Researcher: The nanobody covers a patch of loops and flanking helices, partly hydrophobic and partly acidic, on a Flavobacteriaceae non-heme chloroperoxidase.

The target is: MIILAVPPDDLFKGMENGIKNDRAGFLKGFGSGFVNYEENKERISQAQLDYNFQIALDASPKGTLDCINAFGRTDLRDALKKIDVPTLFIHGDTDNIVPIEPSSKQGHSIVKDSKLEIIKDAPHGLYVTHKDEVNKILLDFIK

The starting binder, numbered sequentially rather than by an antibody scheme, is: QVQLQESGGGLVQPGGSLRLSCAASGTTFSLNSLGWYRQAPGKERELVASIFVLGATYYAESVEGRFTISRDNVKNTLYLQMNSLKPEDTAMYYCRDYRYKSWGQGTQVTVSS

A model of the two together, with the target as the first chain:
Amino acid sequence: MIILAVPPDDLFKGMENGIKNDRAGFLKGFGSGFVNYEENKERISQAQLDYNFQIALDASPKGTLDCINAFGRTDLRDALKKIDVPTLFIHGDTDNIVPIEPSSKQGHSIVKDSKLEIIKDAPHGLYVTHKDEVNKILLDFIK
Amino acid sequence: QVQLQESGGGLVQPGGSLRLSCAASGTTFSLNSLGWYRQAPGKERELVASIFVLGATYYAESVEGRFTISRDNVKNTLYLQMNSLKPEDTAMYYCRDYRYKSWGQGTQVTVSS
């Protein structure tokens, strides 16, 4: 669980400035980190990265900044406590954007009827790089 | 090859303060989420604090309000400011770059009168 009561730090300002100074450069670097591209070149093509990059560029600059702000400054713990249905967490253990220990592992401890499936060596964008593993887990859960 | 070097530990009295540092090579901290972990004798390594690439932070309940995680992207260095230290904080402290699975040797923090 992310605790947003901690004061904002220079990191949020650095990301906002990066988007304002070079939005395309920021989005390209973020997209590569989204899938741990250097470690997953055999699972995702440069063409897929370029496609995802073009989709990101089509978002408004203001919308992009607002989403980053909402992500970095929103505490979802109270919302998670309200979940009372069967719940599945799927997470990669090398997720570099949203690390598993402060996120899905915390959520799993909060949501009473939940299952946590960890995909070894998977990045944040695991639905692209590890789609067969993700699909198997999803199918098993909804049966 | 990612290398992580923790430093700044030591012996301190209860109520004291320490600032841990983690220097890295082979990785660019500004692109990654980072964390501090600790391991007391006979216990499993546990998460202390994380700082996400997008700026959010997480603190374990036992350290919230007393510890502050931060980073200096120019120096490629991660920090943990530890205030109001308690004997229960005694442990070997490790930094982590979440993109990789390697660990450094850690830095010992001992809180004792």
């Amino acid at each position: 669980m992310i605790i947003l009561a901690v004061p904002p730090d220079d990191l949020f300002k650095g990301m906002e400035n990066g988007i304002k100074n070079d939005r395309a450069g920021f989005l390209k670097g973020f997209g590569s980190g989204f899938v741990n591209y250097e470690e997953n070149k055999e699972r995702i093509s440069q063409a897929q990265l370029d496609y995802n990059f073009q989709i990101a560029l089509d978002a408004s600059p203001k919308g992009t900044l607002d989403c980053i702000n909402a992500f970095g400054r929103t505490d979802l713990r109270d919302a998670l406590k309200k979940i009372d249905v069967p719940t599945l967490f799927i997470h990669g253990d090398t997720d570099n954007i949203v690390p598993i220990e402060p996120s899905s592992k915390q959520g799993h401890s909060i949501v009473k009827d939940s299952k946590l499936e960890i995909i070894k060596d998977a990045p944040h964008g695991l639905y692209v790089t590890h789609k067969d593993e993700v699909n198997k887990i999803l199918l098993d859960f909804i049966k | 090859q990612v290398q992580l070097q923790e430093s700044g530990g030591g012996l301190v009295q209860p109520g004291g303060s320490l600032r841990l540092s983690c220097a890295a090579s082979g990785t660019t901290f500004s692109l990654n989420s980072l964390g501090w972990y600790r391991q007391a004798p006979g216990k499993e390594r546990e998460l202390v604090a994380s700082i996400f690439v997008l700026g959010a932070t997480y603190y374990a309940e036992s350290v919230e309000g007393r510890f502050t995680i931060s980073r200096d992207n120019v120096k490629n260095t991660l920090y943990l400011q530890m205030n109001s230290l308690k004997p229960e904080d005694t442990a070997m402290y490790y930094c982590r770059d979440y993109r990789y699975k390697s660990w450094g040797q850690g830095t010992q923090v001992t809180v004792s009168s």

Modeller: All structures and binding effects here are predictions, not experimental findings.

Researcher: What does the binder trial Y58G+Y59D+Y100D do?

Modeller: Y58 in CDR2 rests against target P102 and hydrogen-bonds to target Q106; the other tyrosines only graze the surface. Predicted affinity falls sharply, and no reliable pose emerges. Stripping away Y58's side chain may matter most, though no replacement is isolated.

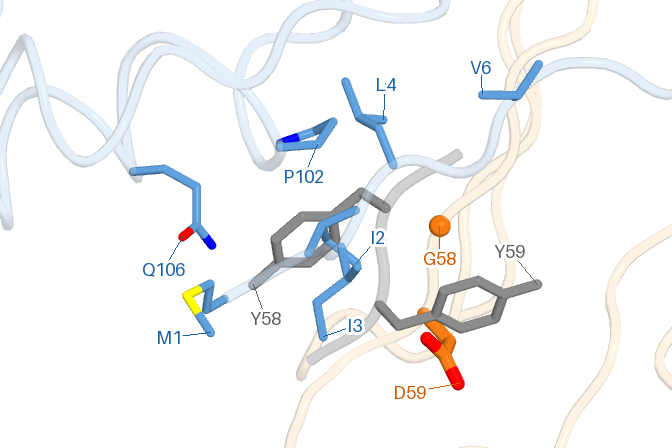
Y58G+Y59D near target I3, P102 and Q106, with old side chains gray, new ones orange and target residues blue. In every panel, a dashed line is a polar contact in that particular model; the text counts only contacts that most of the models share.

Researcher: And T57S+Y58F+Y98L?

Modeller: Besides Y58, this changes T57, which brushes target I3 and V6, and CDR3's Y98, which covers target P99. It scores far below the start, without a dependable pose. Leucine may cover proline less well than a flat ring does.

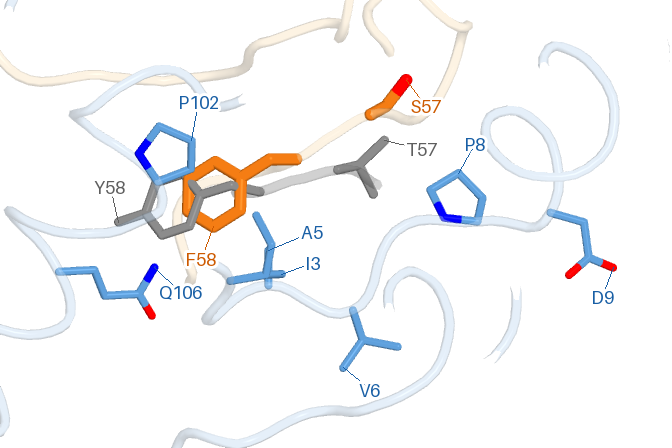
Y58F+T57S near target V6, P102 and Q106.

Researcher: What about V53T+Y58F+R96Q?

Modeller: V53 touches target I97, Y58 bonds to target Q106, and R96 forms a salt bridge with target E101. The set is predicted to be harmful. T53 bonds to target N96's backbone, apparently too little to repay the lost Q106 bond and salt bridge.

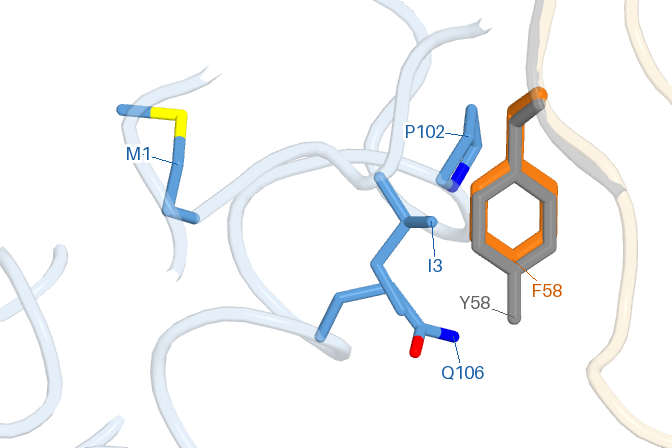
Y58F beside target P102 and Q106.

Researcher: How does F52W+L54Y+Y58I+Y100F fare?

Modeller: F52 contacts target F71, V98, P99 and P102, L54 meets target M15, F30 and F71, and Y100 grazes target E39. The variant outperforms the start in silico and becomes the baseline. In a shifted pose, W52 keeps the valine and prolines, Y54 reaches target F26, and I58 touches target L4 and P102. Larger rings probably fill this hydrophobic surface better, offsetting lost bonds to target N96 and Q106.

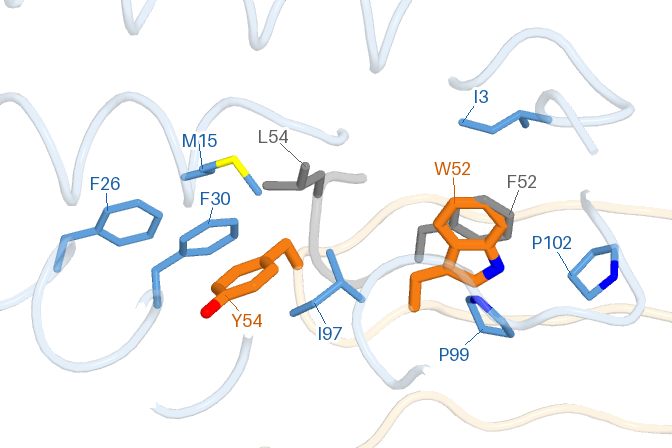
F52W+L54Y among target M15, F26, F30 and P99.

Researcher: From there, I58W+Y98N?

Modeller: I58 lies against target L4 and P102, Y98 against target P99, E101 and P102. This comes out far behind in the prediction. The pose shifts, with W58 meeting target A5 and P102, and N98 turning to target D95 and N96. Losing the ring over the prolines is a plausible cause.

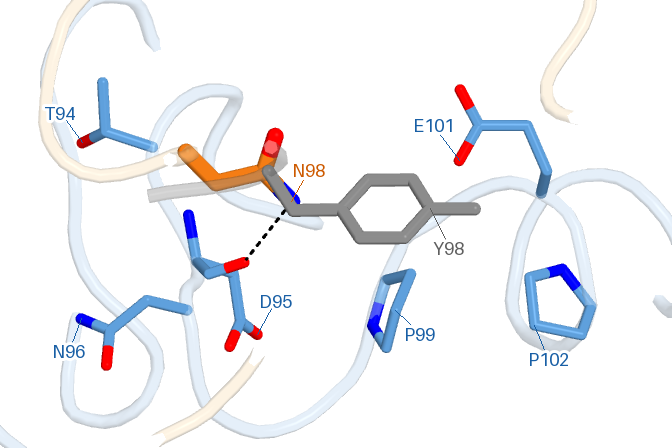
Y98N near target D95, N96 and P99.

Researcher: What happens with W52F+Y54F+A56Y+I58Y?

Modeller: W52, Y54 and I58 hold those hydrophobic contacts, and A56 touches target L11. Predicted affinity falls. Y58 regains its bond to target Q106, but F54 trades target F26 and F30 for F71 and I97, perhaps a poorer fit.

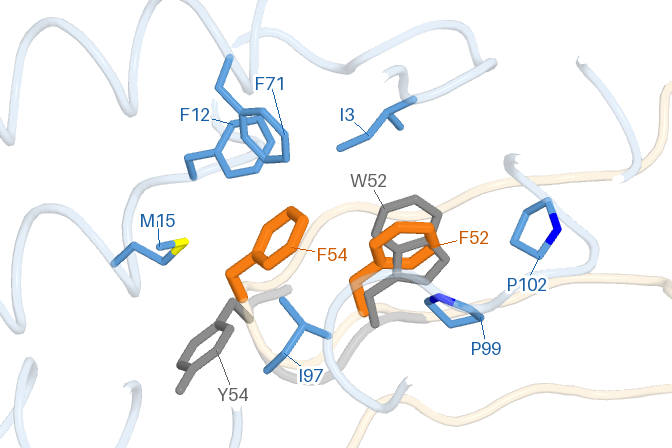
Y54F+W52F among target M15, F71, I97 and P99.

Researcher: And S33T+W52Y+A56T?

Modeller: S33 in CDR1 hydrogen-bonds with target N96, W52 covers the target prolines, and A56 meets target L11. The trial scores far below the baseline and gives no trustworthy pose. Branched threonines might crowd these close contacts.

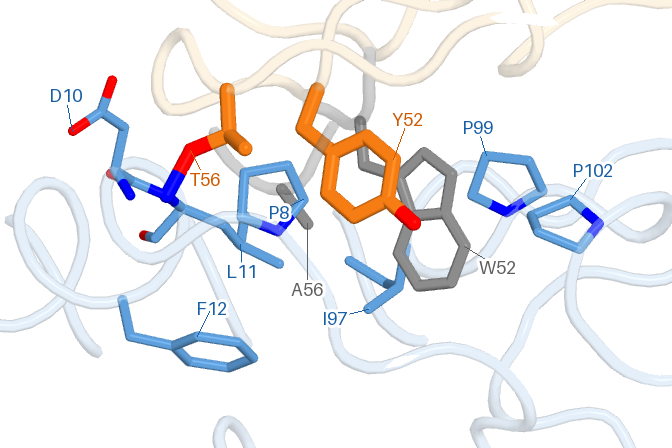
W52Y+A56T near target L11, P99 and P102.

Researcher: What of L31Y+S33G+S50V+Y98R?

Modeller: L31's backbone and S33 bond to target N96, S50 skims target P102, and Y98 spans both target prolines. The combination is predicted to be very harmful. With no settled pose, contacts cannot explain why.

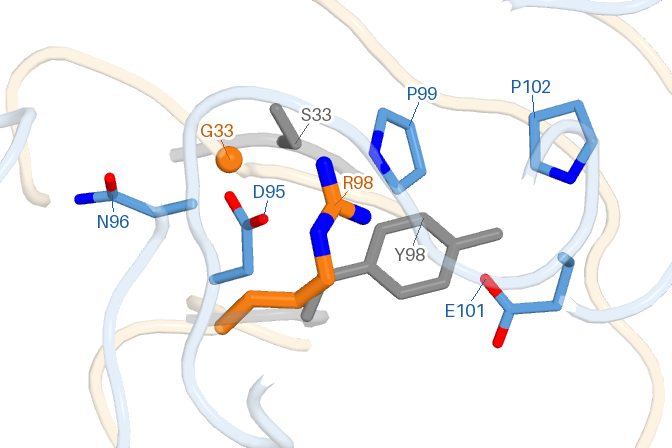
Y98R+S33G near target N96, P99 and E101.

Researcher: How about S50K+Y98K?

Modeller: Both old residues sit by target P102, and Y98 also touches target P99 and E101. Predicted affinity falls steeply, leaving the pose uncertain. Despite the nearby glutamate, burying lysines against prolines is probably costly.

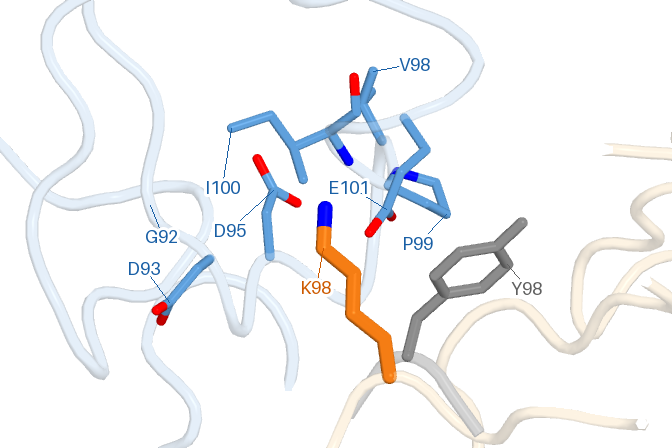
Y98K laid onto the earlier design's pose, near target D95, P99 and E101.

Researcher: What does N32S+K101N do?

Modeller: N32 hardly reaches target N96, while K101 forms salt bridges with target D93 and D121. The pair comes out ahead in the prediction and is carried forward. N101 hydrogen-bonds to target D93, binder R96 gains a bond to that residue's backbone, and framework Y37 bonds to target E101. This network may be worth more than the lysine's charge pairs.

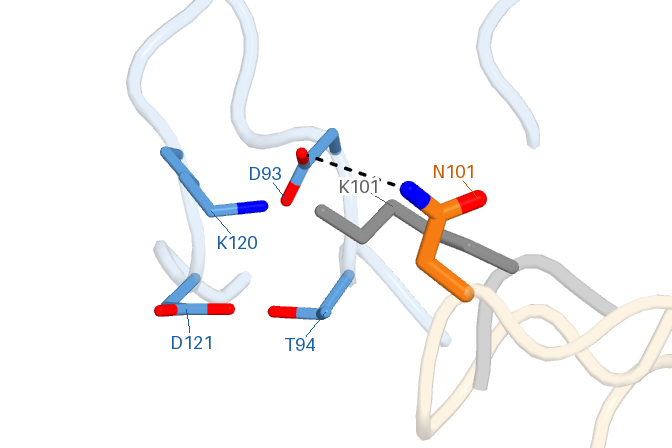
K101N beside target D93, T94 and D121.

Researcher: And S33A+A56W+N101D?

Modeller: S33, A56 and N101 engage target N96, L11 and D93, respectively. The variant underperforms badly in silico, with no reliable placement. Alanine lacks the bonding hydroxyl, tryptophan may not fit, and aspartate could repel target D93.

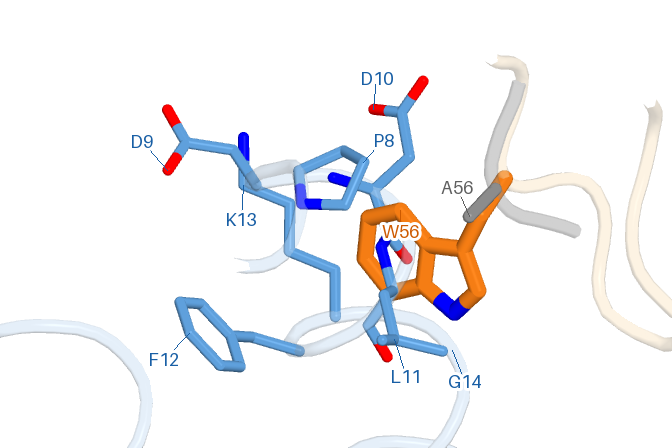
A56W laid onto the earlier design's pose, near target D10, L11 and F12.

Researcher: What about W52F+Y54F alone?

Modeller: W52 now contacts target L11, P99 and P102, and Y54 target M15, F26 and F30. This scores far below the baseline. F52 loses target P102 and F54 loses target M15, suggesting that at least one of the larger side chains is needed to span the patch.

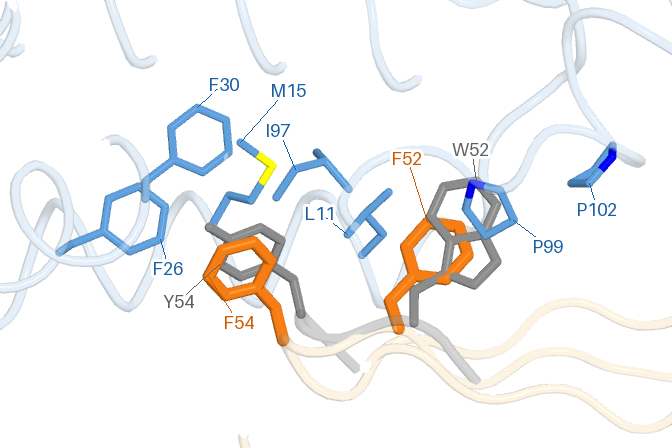
Y54F+W52F among target L11, M15, F26 and P102.

Researcher: How does S33Q+G55P fare?

Modeller: S33 bonds to target N96, and G55 lightly touches target D10. Predicted affinity falls a long way. Q33 loses the side-chain bond to target N96's backbone, and binder W52 loses target P102. Glutamine may be too long, or proline may strain CDR2.

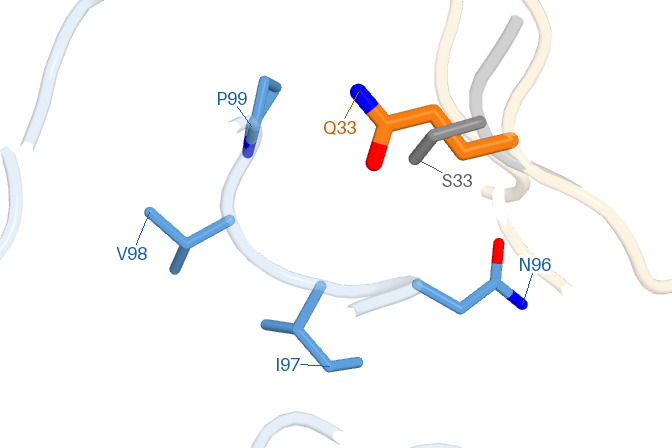
S33Q beside target N96 and P99.

Researcher: And A56G+I58V+R99K?

Modeller: A56 touches target L11, I58 now meets target P8, and R99 pairs with target E39. The set is predicted to be helpful and joins the baseline. V58 contacts target P102, while K99 loses the salt bridge but bonds through its backbone to target N96. Binder G55 gains a backbone bond with target F12, so smaller neighbours may let CDR2 settle closer.

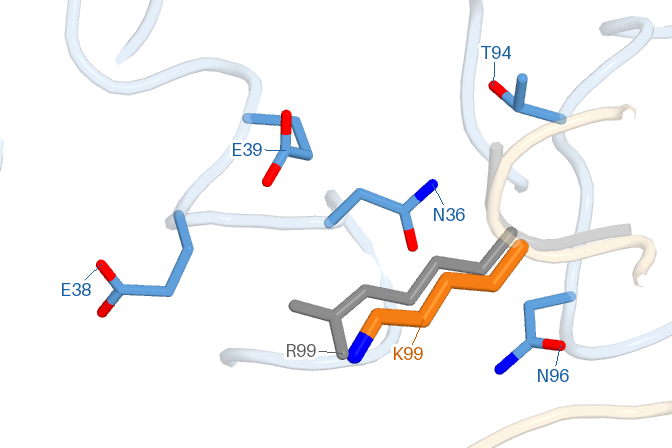
R99K near target E39 and N96.

Researcher: What happens with S32L+S33R+R96K+N101T?

Modeller: S32 grazes target N96, S33 bonds to it, and R96 and N101 hold target D93, with R96 also pairing with target E101. The trial comes out far behind in the prediction. In a different pose, R33 still reaches target N96, but L32 and K96 lack stable contacts and T101 only brushes target E39. Dismantling the polar network probably contributes.

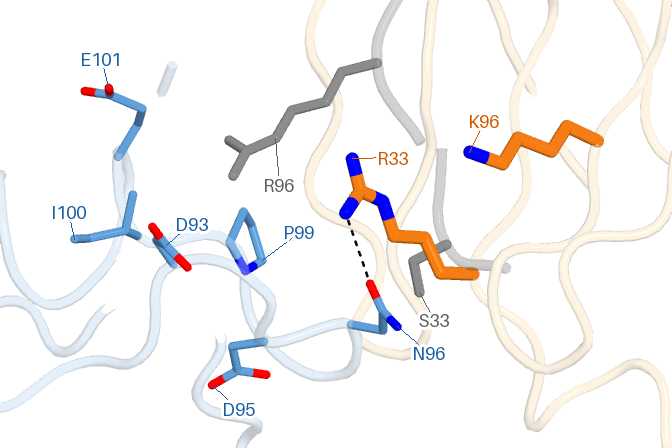
S33R+R96K near target D93, N96 and E101.

Researcher: Which design is best overall?

Modeller: The one carrying N32S+F52W+L54Y+A56G+Y58V+R99K+Y100F+K101N, with a confidently modelled interface and predicted affinity far above the start: QVQLQESGGGLVQPGGSLRLSCAASGTTFSLSSLGWYRQAPGKERELVASIWVYGGTVYAESVEGRFTISRDNVKNTLYLQMNSLKPEDTAMYYCRDYKFNSWGQGTQVTVSS

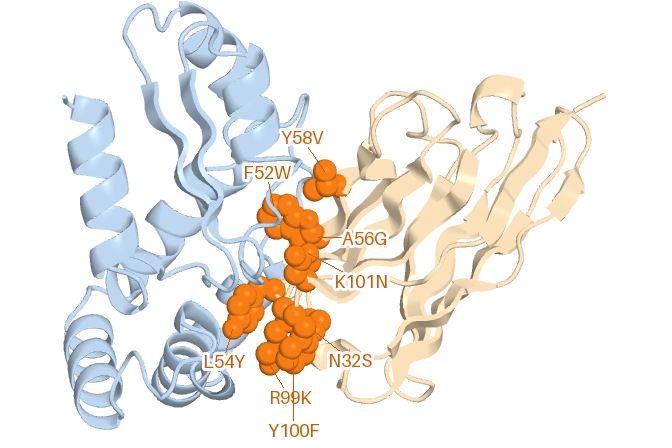
The final complex, with the target pale blue, the binder pale orange and side chains that differ from the start as orange spheres.

Researcher: What does this target want from a binder?

Modeller: The predictions favor large aromatics in CDR2: W52 over target P99 and P102, and Y54 against target M15, F26 and F30, with compact residues at binder positions 55, 56 and 58. They also favor binder Y98's ring on target P99, a small hydroxyl at binder S33 for target N96's backbone, and binder Y37, R96 and N101 bonding to target E101 and D93.

Replacements always come in groups, so individual effects remain inferences. Still, the predictions argue against replacing binder S33, R96 or Y98, placing phenylalanine at both 52 and 54, or adding bulk at 56.